Side-chain replacements in a nanobody against an Alienimonas TfoX domain protein

The target is a TfoX C-terminal domain-containing protein from Alienimonas, possibly just one domain of it: MSDLATLPHLDETAVRLLKKAGIDSAAALREAGAADAFNAVKAHGLQPSEDLLWAIEGALTGTEPHDLSADRRNDLLHQTGELLS

The starting nanobody, numbered sequentially along the chain rather than by an antibody scheme: QVQLQESGGGLVQAGGSLRLSCAVSGSISGLNFLDWYRQAPGKQRELVASLTRSGTGYYADSVKGRFTITRDNAKNTVYLQMNSLKPEDTAVYYCHAFYYSESSSSRGYHYWGQGTQVTVSS

Backbone model:
Amino acid sequence: MSDLATLPHLDETAVRLLKKAGIDSAAALREAGAADAFNAVKAHGLQPSEDLLWAIEGALTGTEPHDLSADRRNDLLHQTGELLS
Amino acid sequence: QVQLQESGGGLVQAGGSLRLSCAVSGSISGLNFLDWYRQAPGKQRELVASLTRSGTGYYADSVKGRFTITRDNAKNTVYLQMNSLKPEDTAVYYCHAFYYSESSSSRGYHYWGQGTQVTVSS
């Protein structure tokens, strides 16, 4: 079992997508950061929703995904090419 | 910059308890998490407990209900209380701190202690 599940805000689906994209540990996710991890999932053809992006950021910061600021959300959408989608 | 030093490891019988301590030097106010990892022989290092800035603890399924992570801000110290220990808990335990800035696309910073051995005999 991956220790990704020990991080907050990552459900079973999020853990599965990250592992399929080659990010299979909490340390690896923390090294990648939210935008690069999300982009790795996209590059593997897994078609993640934006909910995954918010979940990853919440897992990395320890904050609730719904409490992310609008500025931070827009920055992440820009970095992942999800802006205005 | 953060330096971490673990103590409190040792030999304990199954069913017993042990409390690990991690002295943190430097500022902890900006850290996102203070954690305990462990690594058993021949296995990958795994996150077993994580403590948020607000004081919420998250735990691996294998230790839920048996391990508790806490901190004492006055002493700048993180604790791992380990109860109902099993031989499978035998590992080197590492204190860890993680910093991740939300203000840029920067990567996170990892700070590791040198580890303390916990051995649980049957």
């Amino acid at each position: 079992m991956s220790d990704l599940a020990t991080l907050p805000h990552l459900d079973e689906t999020a853990v599965r997508l990250l592992k399929k994209a080659g990010i299979d540990s909490a340390a690896a996710l923390r090294e990648a950061g939210a935008a690069d991890a999300f982009n790795a999932v996209k590059a593997h053809g897994l078609q993640p929703s934006e909910d995954l992006l918010w979940a990853i950021e919440g897992a990395l910061t320890g904050t609730e995904p719904h409490d992310l600021s609008a500025d931070r959300r827009n920055d992440l959408l820009h970095q992942t090419g999800e802006l205005l989608s | 910059q953060v330096q971490l030093q673990e103590s409190g490891g040792g030999l304990v019988q199954a069913g017993g308890s042990l409390r690990l301590s991690c002295a943190v030097s430097g500022s902890i106010s900006g850290l996102n998490f203070l954690d305990w990892y462990r690594q058993a022989p021949g296995k990958q290092r795994e996150l077993v407990a994580s403590l948020t800035r607000s004081g919420t603890g998250y735990y691996a399924d294998s230790v839920k209900g048996r391990f508790t992570i806490t901190r004492d801000n006055a002493k700048n110290t993180v604790y791992l209380q380990m109860n109902s220990l099993k031989p499978e808990d035998t590992a080197v335990y590492y204190c860890h701190a993680f910093y991740y800035s939300e203000s840029s696309s920067s990567r996170g910073y990892h700070y590791w202690g040198q580890g303390t051995q916990v051995t649980v005999s049957s």

Every structure and binding outcome here is a computed prediction, not a measurement.

The first candidate is F33A, in the binder's CDR1, and the model says it greatly weakens the interface. Phe33 lies against the target's Pro8, Arg30 and the stretch from Ala59 to Gly62. With alanine, the binder has no reliable placement on the target. A methyl group probably cannot fill the space the ring covers, so Phe33 stays.

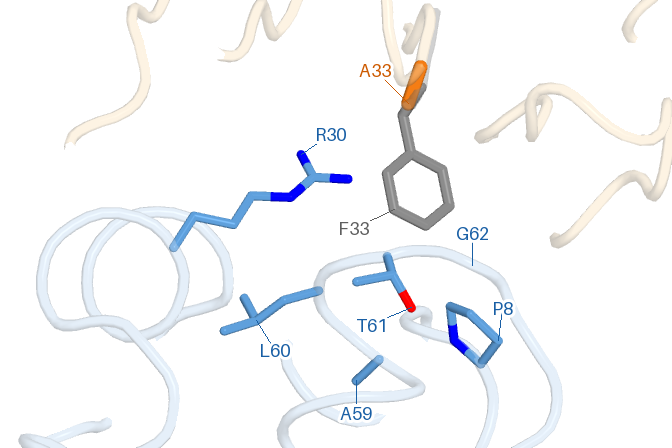
F33A overlaid on the earlier pose, with the old side chain gray, the new one orange, and target Pro8, Arg30 and Ala59 to Gly62 blue. Only one of the repeated predictions is pictured each time, with dashes for its possible hydrogen bonds; the discussion ignores those that don't recur across predictions.

With H110K, in CDR3, the binder is predicted to bind far less tightly. His110 rests against the target's Arg30, while the lysine version has no dependable docking position. A likely reason is that a flat, mostly neutral ring suits an arginine neighbor better than a flexible positive chain does. The replacement is dropped.

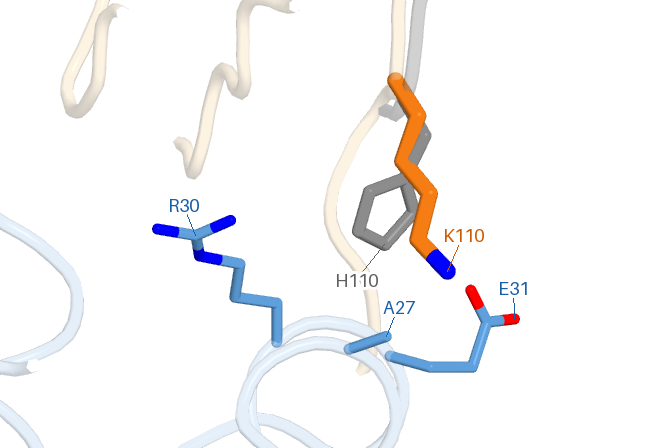
H110K beside target Ala27, Arg30 and Glu31.

When Y100W is applied in CDR3, predicted contact with the target weakens sharply. Tyr100 packs against the target's Glu57, Leu60 and Thr61, and hydrogen bonds to Glu57, Arg72 and the backbone of Ala34. Tryptophan yields no trustworthy complex. It is wider and lacks the hydroxyl, so it may suit neither the shape nor the polar groups here. Tyr100 is kept.

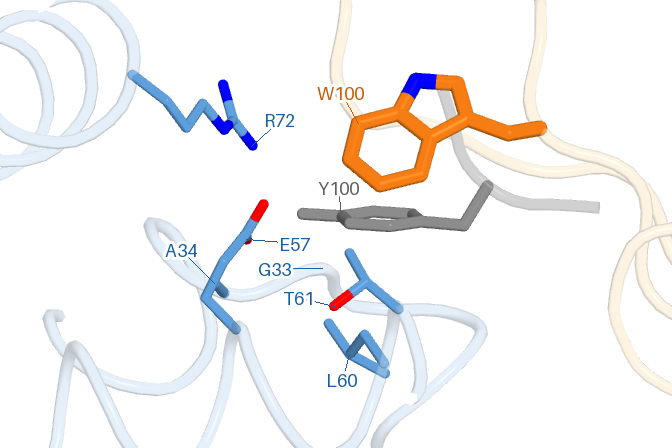
Y100W overlaid on the earlier pose, near target Ala34, Glu57, Leu60, Thr61 and Arg72.

The model says F33W makes the interface much weaker. In place of the phenylalanine's fit between the target's Pro8 and the Leu60 region, there is no well-defined binding mode. Since a smaller side chain also fares badly, this hydrophobic site seems particular about size in both directions. The starting design remains the best so far.

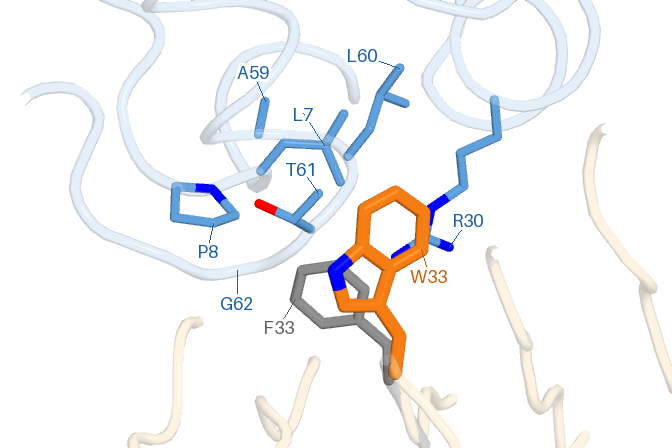
F33W overlaid on the earlier pose, among target Leu7, Pro8, Arg30 and Ala59 to Gly62.

With N32H, next door in CDR1, predicted binding is far weaker. Asn32 hydrogen bonds to the backbone of the target's Thr61, whereas histidine only leans against that residue. The compact amide may reach the backbone at an angle the ring cannot match. Asn32 stays.

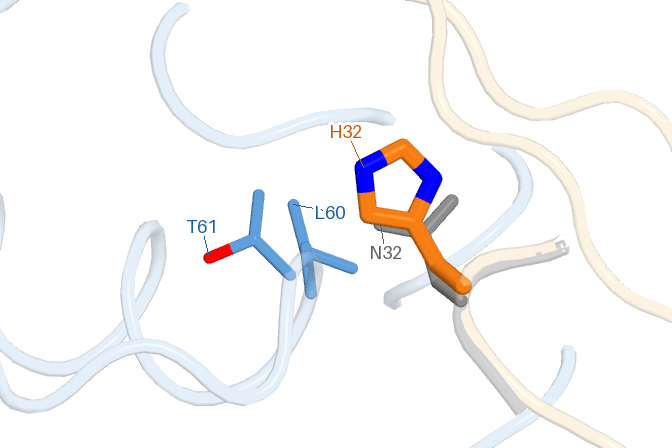
N32H next to target Leu60 and Thr61.

When F98M is applied in CDR3, the modelled interface suffers badly. Phe98 packs against the target's Arg30, and with methionine the model cannot settle on a placement. Aromatic faces pair well with arginine's flat, charged tip, so a flexible hydrophobic chain is plausibly a poor substitute. It is not carried forward.

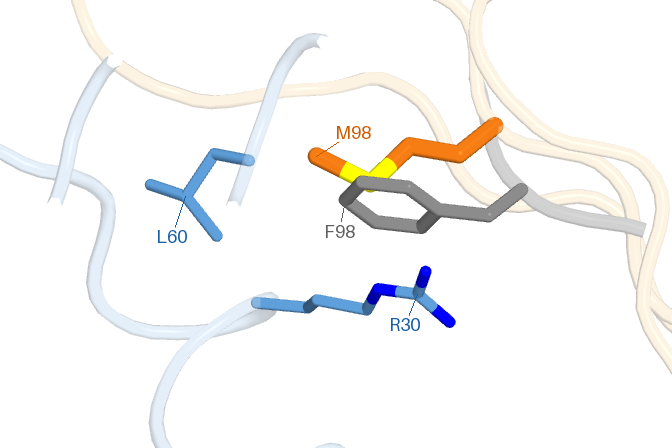
F98M with target Arg30 and Leu60.

The model says R107E, also in CDR3, weakens the interface severely. Arg107 forms a salt bridge with the target's Asp36, and the glutamate version has no convincing docked structure. Reversing the charge presumably turns attraction into repulsion, so Arg107 is retained.

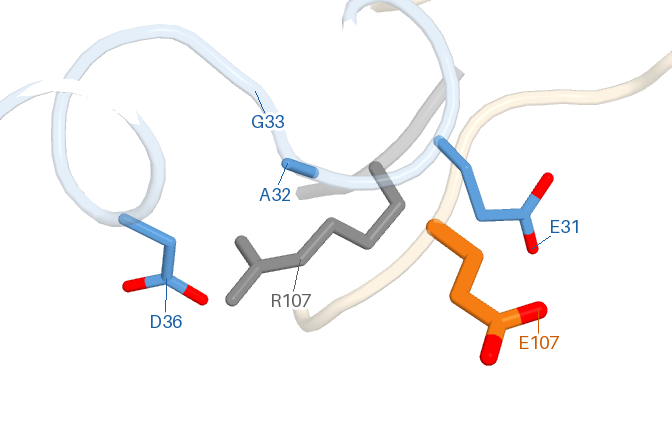
R107E overlaid on the earlier pose, near target Glu31, Ala32, Gly33 and Asp36.

With H110Y, the binder is expected to hold the target much less tightly. Histidine's packing against the target's Arg30 gives way to an uncertain placement. Tyrosine brings no positive charge, so repulsion cannot explain both replacements at this position. Both are longer than histidine, which suggests that room is limited. His110 stays.

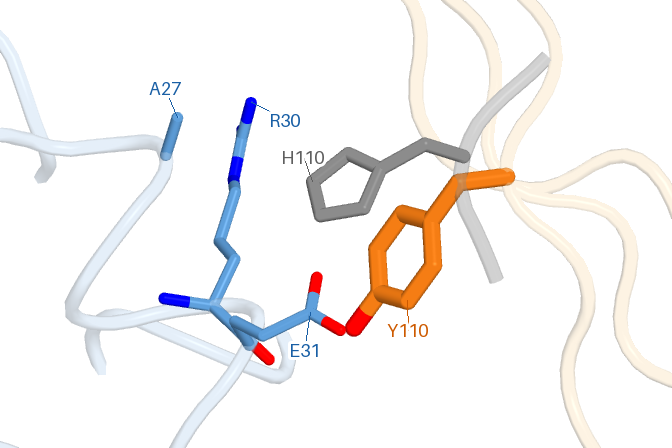
H110Y overlaid on the earlier pose, beside target Ala27, Arg30 and Glu31.

When F98R is applied, predicted contact falls off steeply. The ring that sits against the target's Arg30 is gone, and no reliable complex emerges. Like charges may add a penalty, but the loss shared with the methionine version is the aromatic face. Phe98 is kept.

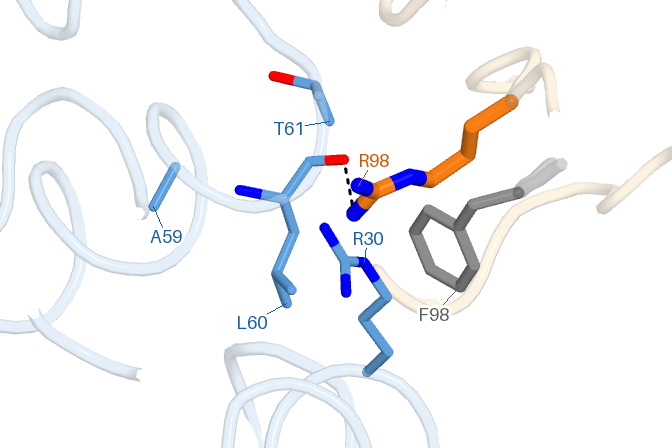
F98R near target Arg30, Ala59, Leu60 and Thr61.

The model says Y58D, in CDR2, leaves a far weaker interface. Tyr58 packs against Pro8 in a target loop, and with aspartate the binder has no settled position. Proline often nestles against aromatic rings, and a short, charged side chain probably offers it little. The tyrosine stays.

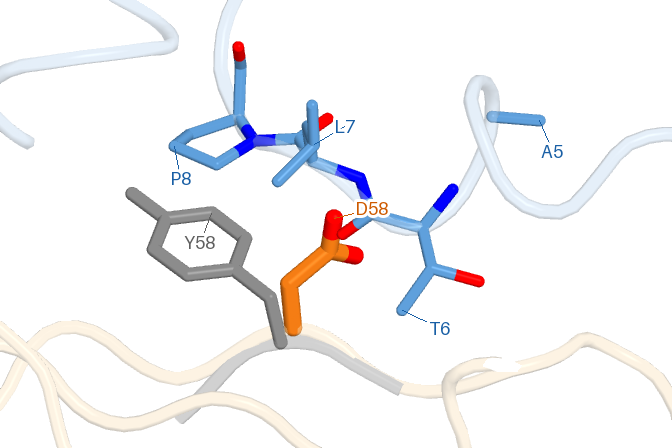
Y58D overlaid on the earlier pose, by target Ala5, Thr6, Leu7 and Pro8.

With S104N, in CDR3, the binder is predicted to bind much more weakly. Ser104 has no consistent contact with the target, yet the asparagine version cannot be placed with confidence. The contacts do not explain this. The starting pose may simply be easy to disturb, which is a reason to hold the earlier explanations loosely. The replacement is set aside.

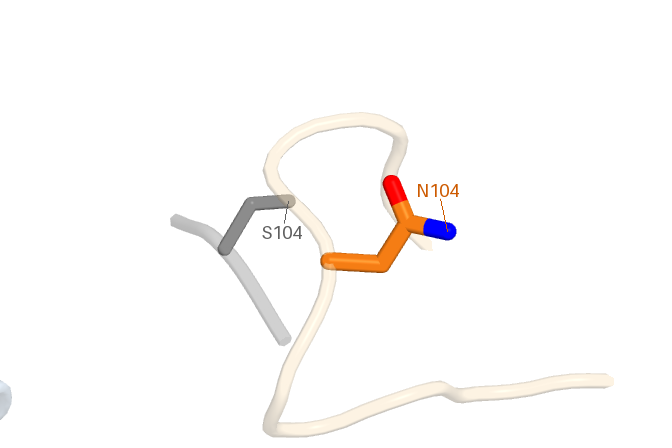
S104N overlaid on the earlier pose, with no target residue near enough to draw.

When G108N is applied in CDR3, contact with the target is predicted to strengthen. Gly108 only grazes the target's Arg30, while asparagine hydrogen bonds to that residue's backbone. A short polar side chain seems to supply an anchor where glycine has nothing to reach with. This becomes the best design so far, and Asn108 is carried forward.

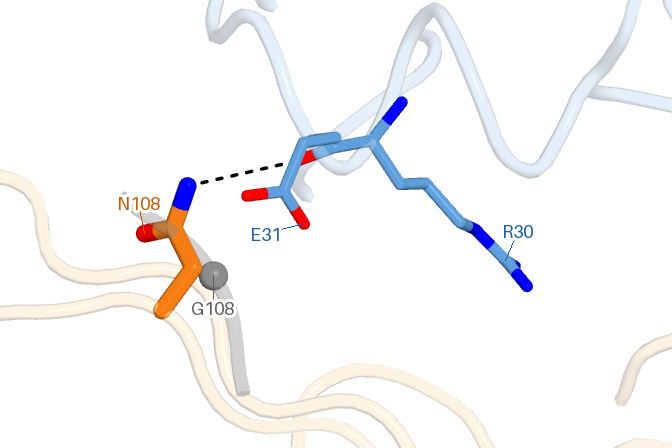
G108N beside target Arg30 and Glu31.

The model says Y100R, made on the Asn108 design, leaves the interface about as strong as before. Arginine keeps the packing against the target's Glu57, Leu60 and Thr61, and trades the tyrosine's hydrogen bonds for a salt bridge to Glu57. It also puts positive charge close to the target's Arg72. Meanwhile, the binder's Glu102 loses both its packing on Arg72 and its unfavorable closeness to Glu57. The gains and losses seem to cancel, showing that this position does not strictly need a ring or a hydroxyl. With no clear advantage, Tyr100 stays.

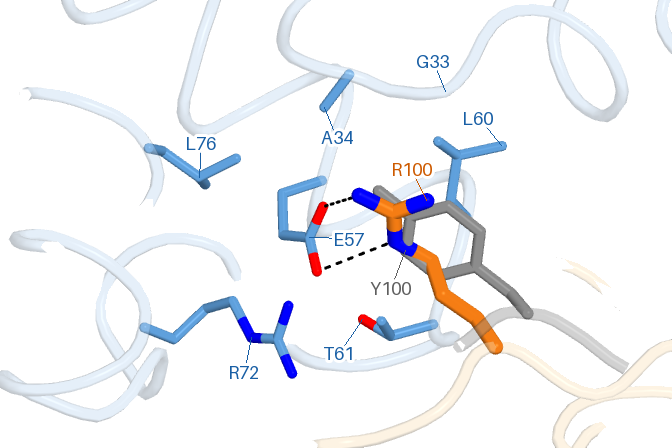
Y100R among target Ala34, Glu57, Leu60, Thr61, Arg72 and Leu76.

With S50P, in CDR2, the binder is predicted to bind more tightly. In the best design so far, Ser50 hydrogen bonds to the target's Arg30. Proline gives that up and packs against the target's Thr6 instead. The binder's Asp35 and Tyr37 already give Arg30 polar partners, so the serine may be dispensable, and proline could help through nonpolar contact or a stiffer backbone. The design with Pro50 and Asn108 is now the best so far.

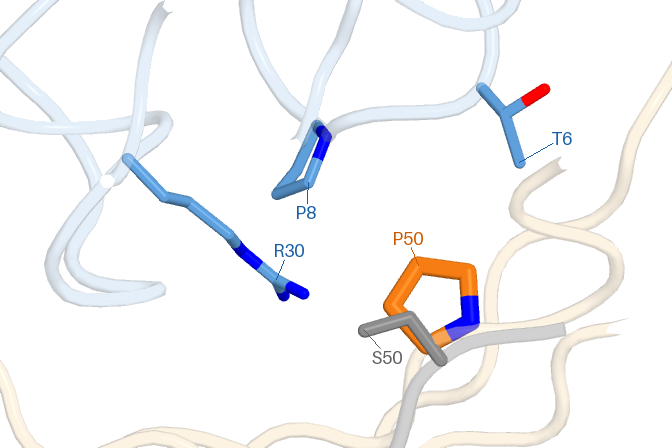
S50P with target Thr6, Pro8 and Arg30.

When Y100W is applied to this background, the predicted interface becomes much weaker. Tyr100 here has its earlier hydrogen bonds and packing, and also touches the target's Gly33. Tryptophan makes no lasting contact, and the binder shifts to a different pose. Its Phe33 no longer packs on the target's Leu60, and its Glu102 loses a backbone hydrogen bond to the target's Arg72. Since slender arginine is tolerated, the broad double ring looks like the problem. Tyr100 is kept.

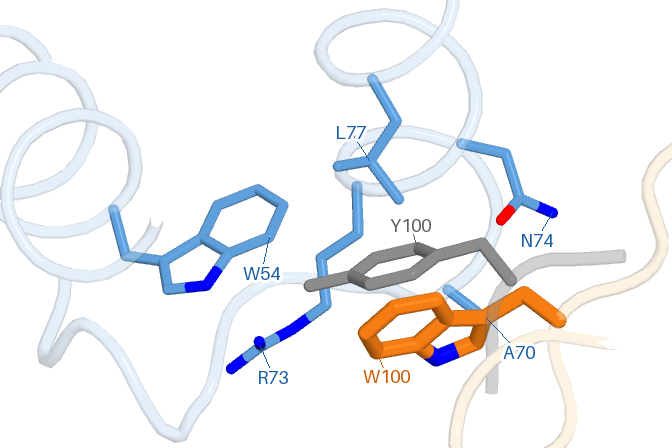
Y100W with the old binder overlaid on the new pose, near target Trp54, Ala70, Arg73, Asn74 and Leu77.

The model says F98R, made on the Pro50 and Asn108 design, greatly weakens the interface. Phe98 still packs against the target's Arg30 in that design, and arginine again leaves the placement unresolved. The two retained replacements do not seem to make up for losing the ring, so it stays.

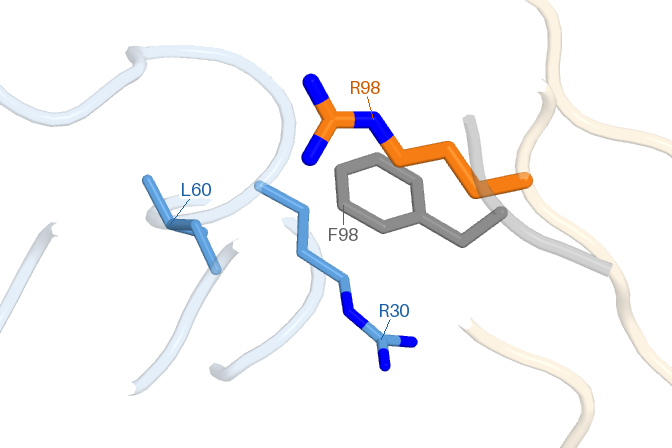
F98R overlaid on the earlier pose, with target Arg30 and Leu60.

With D35Q, in CDR1, the binder is expected to bind far less tightly. Asp35 makes a salt bridge with the target's Arg30, and the glutamine version has no credible pose. Glutamine can hydrogen bond, but it is neutral and longer, so it probably loses both the charge pairing and the spacing. Asp35 is retained.

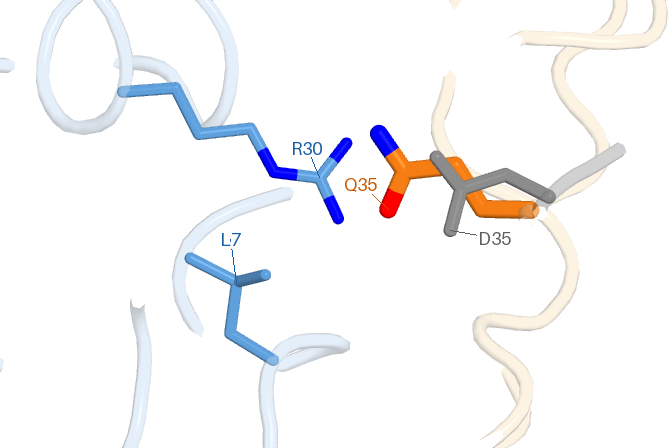
D35Q overlaid on the earlier pose, near target Leu7 and Arg30.

When F33Y is applied, modelled contact with the target weakens drastically. Phe33 now packs against the target's Pro8 and Ala59 to Gly62, and with tyrosine the docking is uncertain. The only addition is a hydroxyl, which may lack room or a polar partner. Together with alanine and tryptophan, this suggests a site closely matched to phenylalanine, and the replacement is dropped.

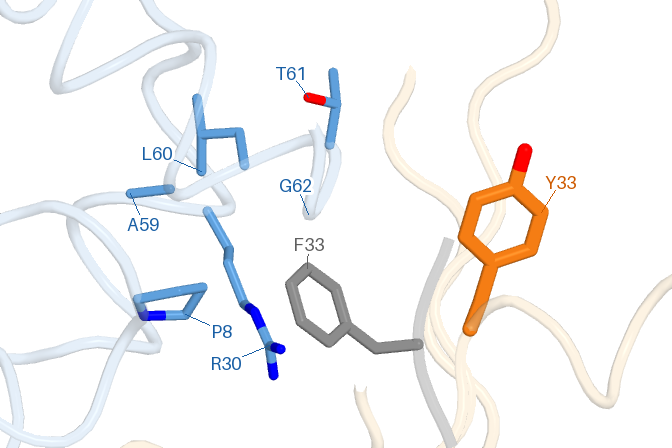
F33Y overlaid on the earlier pose, among target Pro8, Arg30 and Ala59 to Gly62.

The best design overall carries G108N and S50P. It is predicted to bind far better than the starting nanobody, with a confidently modelled interface.

Its sequence is: QVQLQESGGGLVQAGGSLRLSCAVSGSISGLNFLDWYRQAPGKQRELVAPLTRSGTGYYADSVKGRFTITRDNAKNTVYLQMNSLKPEDTAVYYCHAFYYSESSSSRNYHYWGQGTQVTVSS

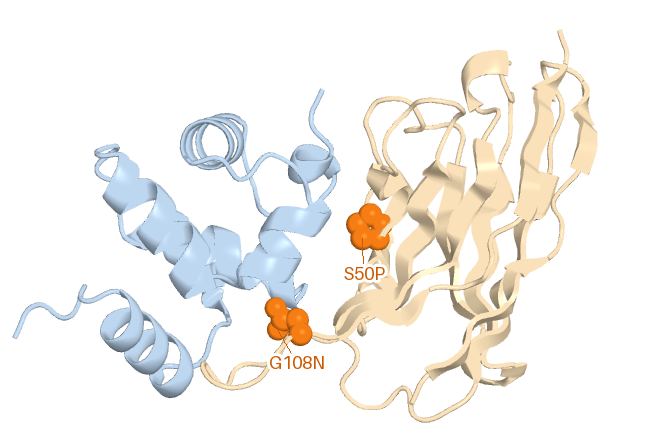
The whole final complex, with the target pale blue, the binder pale orange and the side chains changed by S50P and G108N as orange spheres.

The predictions favor a binder built around the target's helical Arg30. That means a negative charge at binder position 35, a phenylalanine ring at 98, a compact histidine at 110 and an asparagine at 108 to reach the backbone. Framework Tyr37 adds a hydrogen bond to Arg30, though it is never varied.

Toward the target's N-terminus, the predictions favor packing: Pro50 against Thr6 and Tyr58 against Pro8, with the unvaried Leu47 covering Asp3, Thr6, Leu7 and Ala26. Phenylalanine at binder position 33 spans Pro8 and Ala59 to Gly62. Position 100 needs to lie along Leu60 and Thr61 while offering Glu57 a polar partner, which tyrosine and arginine do about equally well. Asn32 and Arg107 are preferred on the evidence of the starting design, although in the final model Asn32 only packs on Thr61 and the Arg107 salt bridge is no longer seen.

The predictions argue against changing the side-chain size at 33, tryptophan at 100, longer side chains at 110, losing the ring at 58 or 98, neutralizing 35 and reversing the charge at 107. Even a position without steady contact, such as 104, should not be assumed free to change.